What predictions favor in a minibinder for MraZ

The target was the transcriptional regulator MraZ from an Acidimicrobiales bacterium.

Target sequence: MARFYGEFEHSLDVKGRVILPVAFRPHFAAGGYLSKFDSGCLALWEPAELEKEMETLLAQAATSPELRDLARVRAAGTHEVEVDRQGRLPIPIRLREFARLDGEVLVVGAINHVELWPPVRWREHLEQPYDRRLIEA

Starting binder: MKLSPEEKKEAMENARMALRLLKRVLARAQAKQARQKKKKKKKKNSSGNEKAIRSLKELIRWFEEEKAELSSQ

Predicted structure:
Amino acid sequence: MARFYGEFEHSLDVKGRVILPVAFRPHFAAGGYLSKFDSGCLALWEPAELEKEMETLLAQAATSPELRDLARVRAAGTHEVEVDRQGRLPIPIRLREFARLDGEVLVVGAINHVELWPPVRWREHLEQPYDRRLIEA
Amino acid sequence: MKLSPEEKKEAMENARMALRLLKRVLARAQAKQARQKKKKKKKKNSSGNEKAIRSLKELIRWFEEEKAELSSQ
Repeated sequence: MARFYGEFEHSLDVKGRVILPVAFRPHFAAGGYLSKFDSGCLALWEPAELEKEMETLLAQAATSPELRDLARVRAAGTHEVEVDRQGRLPIPIRLREFARLDGEVLVVGAINHVELWPPVRWREHLEQPYDRRLIEA
Repeated sequence: MKLSPEEKKEAMENARMALRLLKRVLARAQAKQARQKKKKKKKKNSSGNEKAIRSLKELIRWFEEEKAELSSQ
């Protein structure tokens, strides 16, 4: 079971790829999922972890229209991706547009997944107080 | 105004990607349900897995209908 930690400053290359930290790369050797995520970042998941997360979300969606809408948006906004031999993750153009990634990319370990942020938006995110209710909405 | 050919192609690909993911999640939930039946651990209220399966089937149907509509344009 993977645990992802740390913040790593990288950049997109001319083909829209970002290099993953060396420690993260083995977890994606057989591929991964890259999805639109809360607060406007991208989340990179090992396949089994995203599948588990979606199962939990959809159980909750049975009694919540908001979570049903979230599940629909998440499923439609999730792309299968492969990391190449050099550790580069291609980010589809529509996901780069969503997360406003056009140069620098901050790669953030978020324990059970990896997040991709524009550095400015990550800094703004850290300035907000922790609020569990935003996660549960 | 109808979707452009490019917009229709993108919407179709999004629906296909969503269906692949959701069908894997459904298979996972159904395998869990089958294991629970074999163990006969149905005590009183074992509804979370059933709720997930129901929500998954509804969402899969939604995307299948979306695909069908896109194909008919």

All structures and outcomes were computed rather than measured, so changes in binding reflect how a model judged each variant's interface.

Round 1. E10Q+M17L+R20N, all in the binder's first helix, ranked worse than the starting design, which remained the incumbent. Gln10 kept only a hydrogen bond and packing where glutamate had formed a salt bridge with the target's Arg94. The short, neutral Asn20 lost arginine's salt bridge to the target's Glu80, while Leu17 lay against the target's His79 as methionine had. Removing two charge pairs was the likely cost.

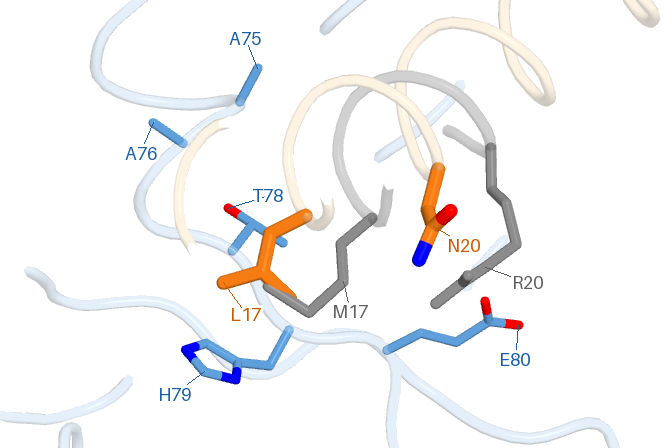
M17L and R20N near the target's His79 and Glu80, with old side chains in gray, new ones in orange and target residues in blue. Here and below, any dashes link polar atoms that lie close in one sampled model; the text goes by what most predictions agree on, which may be fewer bonds.

Round 2. M17Q+A18G+L59Y ranked far worse, and the model could not place the binder reliably. In the incumbent, Met17 and Ala18 had rested on the target's His79 and Ala75, and Leu59, in the second helix, on its Ala71 and Arg72. Glycine may have loosened the first helix, or tyrosine may have been too bulky at 59.

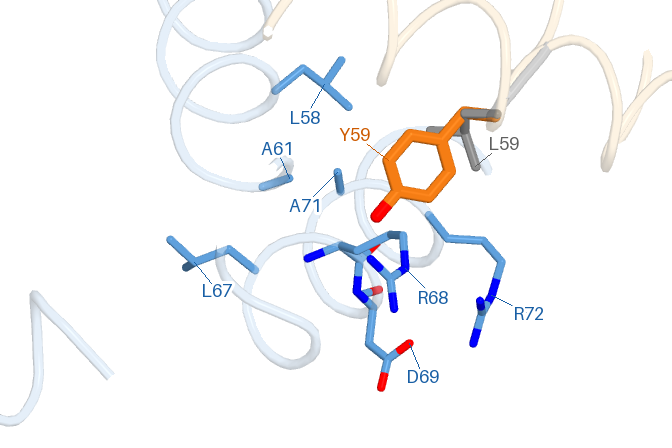
L59Y, overlaid on the incumbent's pose, near the target's Ala71 and Arg72.

Round 3. With E10N+N14D+M17N, the design ranked better and became the incumbent. Asn14 had only grazed the target's Ala76, whereas Asp14 packed against it and formed a salt bridge with the target's Arg94. Asn10 gave up its own bridge to that arginine, but the binder's Glu13 gained one, and the binder's Arg24 paired with the target's Glu51. Asn17 made only light contact where methionine had packed. Two acids around Arg94 plausibly served better than one, although no mutation was tested alone.

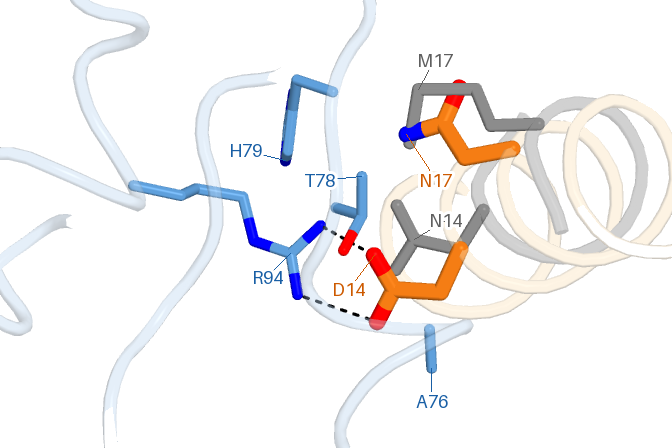
M17N and N14D beside the target's Ala76, His79 and Arg94.

Round 4. N10E+L22Q+R24K ranked far worse. No dependable pose emerged to explain why. Leu22 had covered the target's Ala75, and Arg24 had bonded to its Tyr33 and Glu51. Glutamine is a poor partner for a methyl group, and lysine offers fewer hydrogen bonds than arginine, so both seemed likelier causes than restoring the original Glu10.

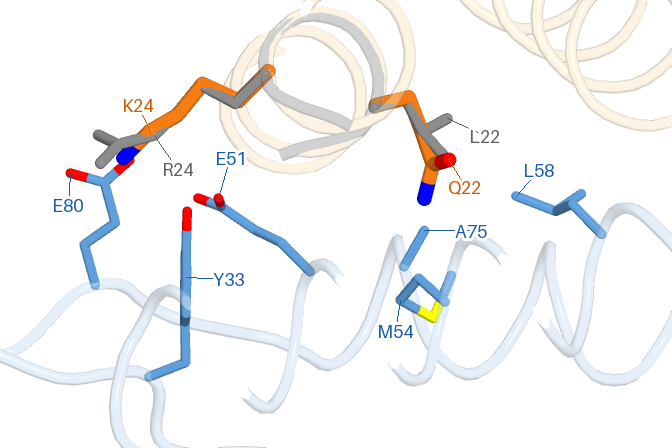
R24K and L22Q, overlaid on the incumbent's pose, near the target's Tyr33, Glu51 and Ala75.

Round 5. R28K+G48D+N49V+L59V ranked better, and all four mutations were carried into the new incumbent. Arg28 had formed a salt bridge with the target's Glu55; Lys28 paired with its Glu51 instead, which the binder's Arg24 released. In the second helix, the smaller Val59 packed against the target's Arg68 and Arg72, where leucine had met Ala71 and Arg72, and the binder's Lys51 gained contact with the target's Ala59. Positions 48 and 49 stayed peripheral. The second helix may have seated better, but no single mutation could be credited.

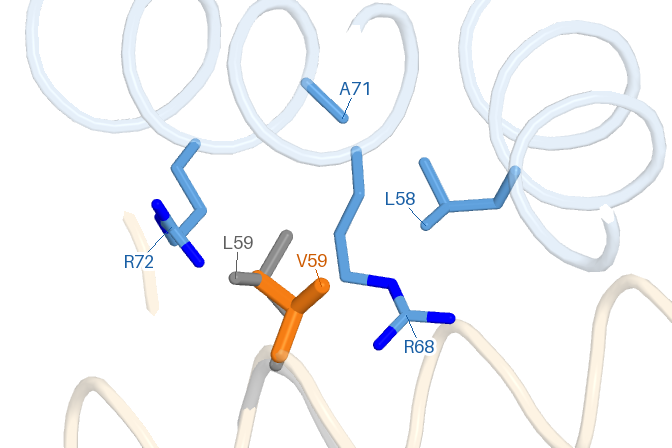
L59V among the target's Arg68, Ala71 and Arg72.

Round 6. Q33D+S55V+Q73M ranked about the same, so the incumbent stood. Binder positions 33 and 73 made no lasting contact before or after. Ser55, in the second helix, had hydrogen-bonded to the target's backbone at Leu58 and Ala62. Valine cannot do that, but it packed against the target's Leu58, Ala61 and Ala62. This nonpolar contact perhaps offset both the missing bonds and the loss of the binder's Val59 contacts.

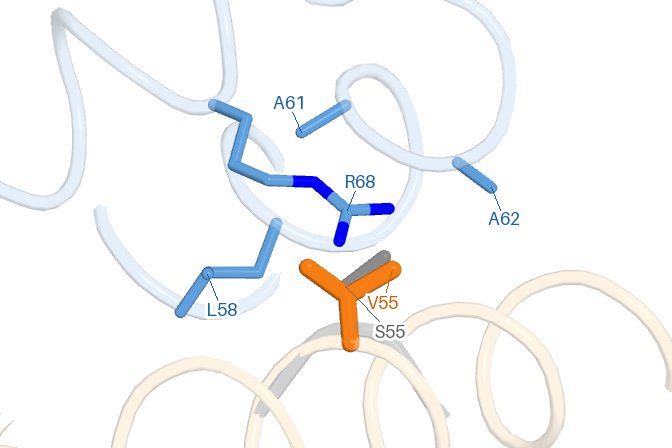
S55V beside the target's Leu58, Ala61 and Ala62.

Round 7. Three second-helix mutations, K51Q+L56F+E58D, ranked far worse. The incumbent's Glu58 had formed a salt bridge with the target's Arg68, and aspartate, one carbon shorter, lost it. Gln51 kept lysine's contact with the target's Ala62 but not Ala59. Phe56 retained leucine's contact with the target's Leu58 and also reached its Glu55. The broken bridge was a plausible cause, as was crowding by the ring.

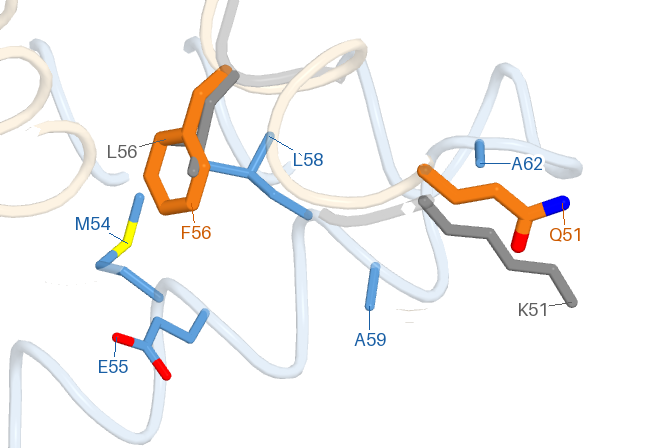
L56F and K51Q near the target's Glu55, Leu58, Ala59 and Ala62.

Round 8. N17Q+R20W+R54V+L56Q also ranked far worse, leaving the binding mode uncertain. Tryptophan could not replace Arg20's salt bridge to the target's Glu80, and glutamine put a polar group where Leu56 had met the target's Leu58. Either could have mattered more than the changes at binder positions 17 and 54, which had contributed little or no contact.

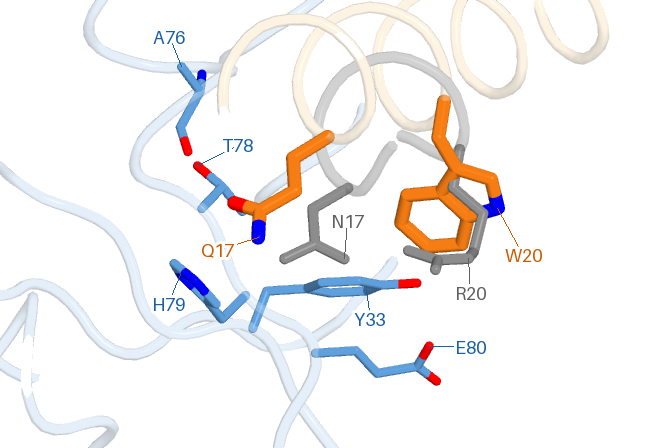
N17Q and R20W near the target's Thr78, His79 and Glu80.

Round 9. R54E+S55F+V59W+W62D ranked far worse. Phe55 lost serine's backbone hydrogen bonds while touching the target's Ala61, Ala62 and Arg68, and Trp59 left the target's Arg72 to lie against Leu58, Arg68 and Ala71. Asp62 replaced tryptophan's packing on that Arg72 with a salt bridge, and Glu54 stayed free. In the first helix, Asn17 and Ala18 gained contacts, but Arg20 lost its bridge and Asp14 and Val25 lost packing. The two new rings may have shifted the whole binder.

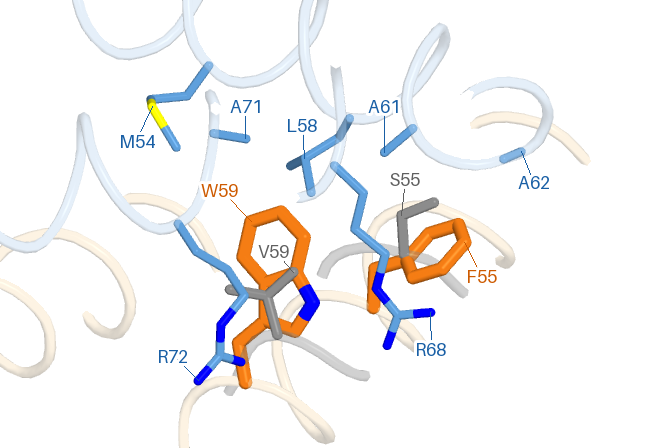
V59W and S55F near the target's Leu58, Ala61, Ala62, Arg68 and Ala71.

Round 10. The variant K32N+S55F+L56K+E58Q ranked far worse. The neutral Asn32 and Gln58 lost salt bridges to the target's Glu55 and Arg68, respectively. Lys56 supplied a new bridge to that Glu55, and Phe55 again traded hydrogen bonds for packing. The binder's Leu21 and Leu22 gained contacts, while its Lys51 lost the target's Ala59 and Ala62. Added contacts evidently did not make up for those removed.

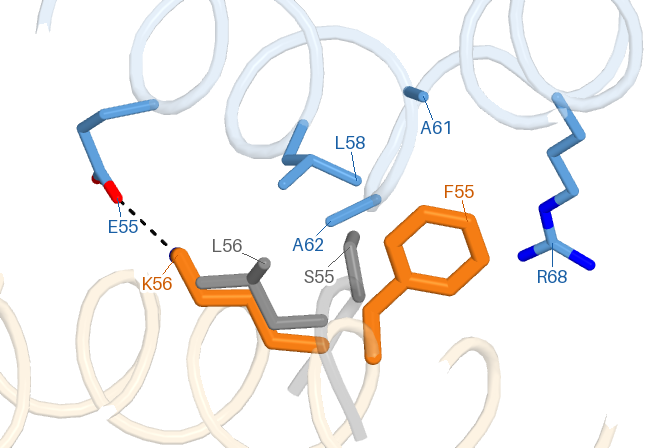
S55F and L56K near the target's Glu55, Leu58, Ala62 and Arg68.

Round 11. E13K+R20E+A29L+E58R ranked far worse, with no trustworthy placement of the binder. Three mutations reversed the charge of residues that had paired with the target's Arg94, Glu80 and Arg68. Repulsion at those sites was a likelier explanation than enlarging Ala29, which had only brushed the target's Glu55.

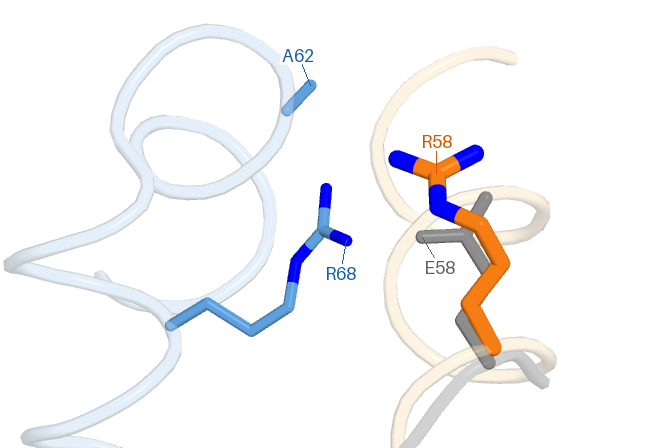
E58R, overlaid on the incumbent's pose, near the target's Ala62 and Arg68.

Round 12. K23R+K51L+W62F left the ranking essentially unchanged. Binder position 23 stayed out of contact. Leu51 kept the target's Ala62 while losing Ala59, and Phe62 lay against the target's Arg72 as tryptophan had, although the binder's Val59 slipped off that arginine. Apparently position 51 did not need a charge, and a smaller ring sufficed at 62.

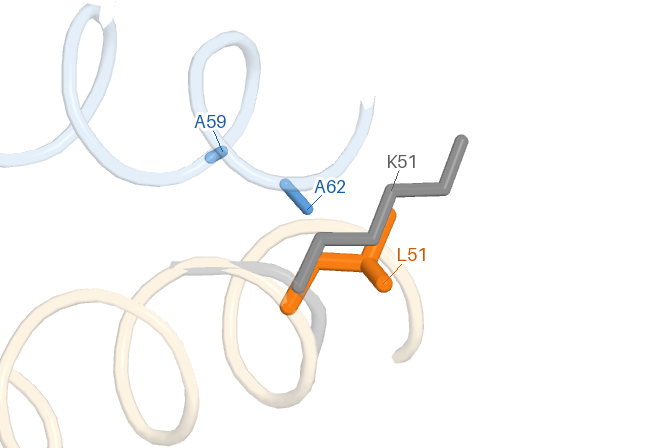
K51L beside the target's Ala59 and Ala62.

Round 13. D14G+L21Q+K32Y+K51V ranked far worse, and the model settled on no reliable complex. Leu21 had nestled among the target's Tyr33, Leu50, Ala75 and Thr78, a largely nonpolar site ill suited to glutamine. Gly14 and Tyr32 removed the charges that had paired with the target's Arg94 and Glu55, and Val51 shortened a side chain that had reached its Ala59 and Ala62. The blame could not be apportioned.

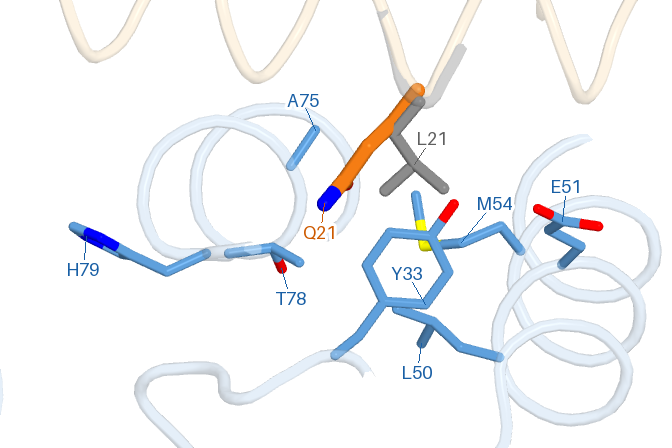
L21Q, overlaid on the incumbent's pose, among the target's Tyr33, Leu50, Ala75 and Thr78.

Round 14. M12L+K51L+L56G ranked level with the incumbent. Binder position 12 made no contact, and Leu51 preserved lysine's packing on the target's Ala59 and Ala62. Gly56 nearly lost the target's Leu58, but the binder's Ala52 picked it up, while Val59 let go of the target's Arg68. Leu56 thus looked dispensable, so any harm from the earlier substitutions there probably came from added bulk or polarity.

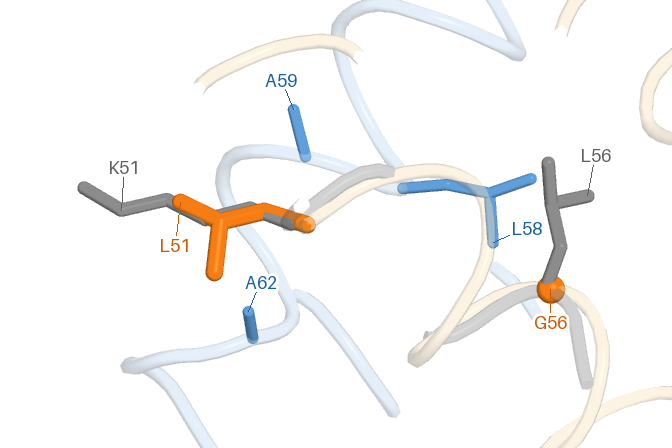
K51L and L56G near the target's Leu58, Ala59 and Ala62.

Round 15. A31V+S55T+W62F ranked neither better nor worse to any clear degree. Thr55 kept serine's hydrogen bond to the target's Leu58 backbone, lost the one to Ala62 and added packing on Ala61. Phe62 again stood in for tryptophan on the target's Arg72, and Val31 made no contact. As in round 6, the binder's Val59 lost its contacts at no evident cost, suggesting that its size mattered more than its packing.

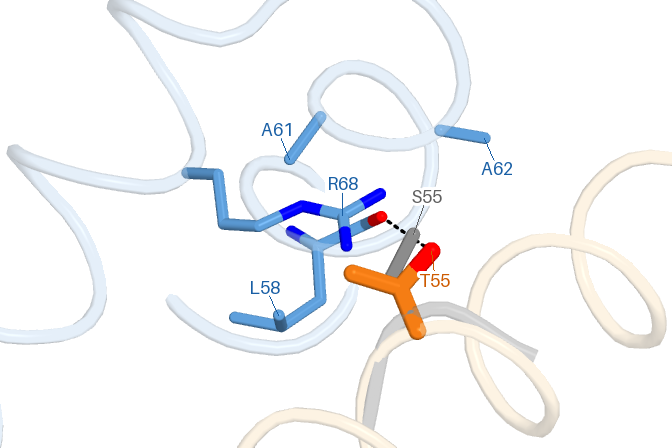
S55T beside the target's Leu58, Ala61 and Ala62.

Round 16. D14E+L22F+K28Y, all in the first helix, ranked far worse and gave no credible pose. Glu14 kept the charge but lengthened a side chain that had fitted against the target's Ala76 and Arg94. Phe22 put a ring where leucine had met the target's Ala75, and Tyr28 could not form lysine's salt bridge with the target's Glu51. Crowding, the lost charge or both may have been responsible.

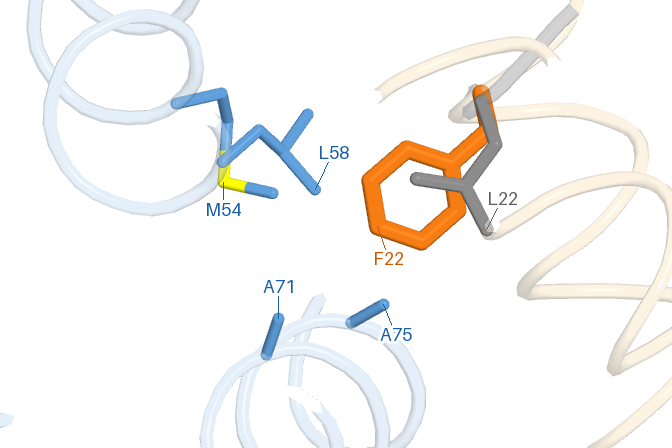
L22F, overlaid on the incumbent's pose, near the target's Met54, Leu58, Ala71 and Ala75.

Round 17. For S47R+K51L+E65D, the ranking was about the same. Positions 47 and 65, both in the second helix, had no lasting contact in either form. Leu51 held the target's Ala62 but not Ala59, again consistent with a site that accepted either leucine or lysine.

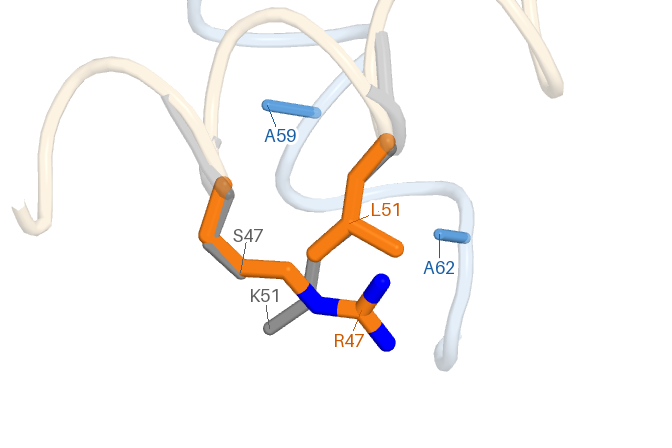
K51L and S47R near the target's Ala59 and Ala62.

The best design overall was the incumbent from round 5, carrying E10N+N14D+M17N+R28K+G48D+N49V+L59V. It ranked better than the start, and its interface was predicted with confidence.

Final binder: MKLSPEEKKNAMEDARNALRLLKRVLAKAQAKQARQKKKKKKKKNSSDVEKAIRSLKEVIRWFEEEKAELSSQ

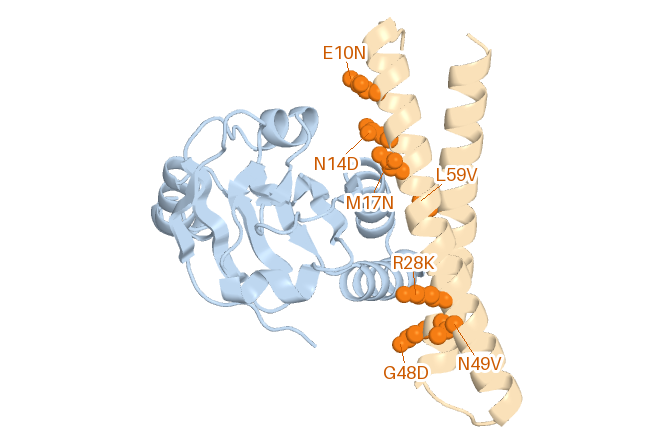
The whole final complex, with the target in pale blue, the binder in pale orange and the side chains that differ from the start as orange spheres.

The predictions favored two helices with nonpolar contacts flanked by matched charges. On the first helix, Leu21 occupied the site formed by the target's Tyr33, Leu50, Ala75 and Thr78, Ala18 and Leu22 covered its Ala75, and Val25 met its Met54. Acids at binder positions 13 and 14 suited the target's Arg94. The binder's Arg20 and Arg24 faced the target's Glu80, with Arg24 also bonding to its Tyr33, and Lys28 and Lys32 paired with its Glu51 and Glu55.

On the second helix, the predictions favored glutamate at 58 to reach the target's Arg68, a small side chain at 55 (serine, threonine or valine), a compact one at 59, and aromatic rings at 62 and 63 against the target's Arg72. Position 51 accepted lysine or leucine. The changes to avoid were removing or reversing the paired charges, especially at 20 and 58, putting polar residues at 21, 22 or 56, and adding rings at 22, 55, 56 or 59. Because mutations always came in groups, each of these preferences remained an inference.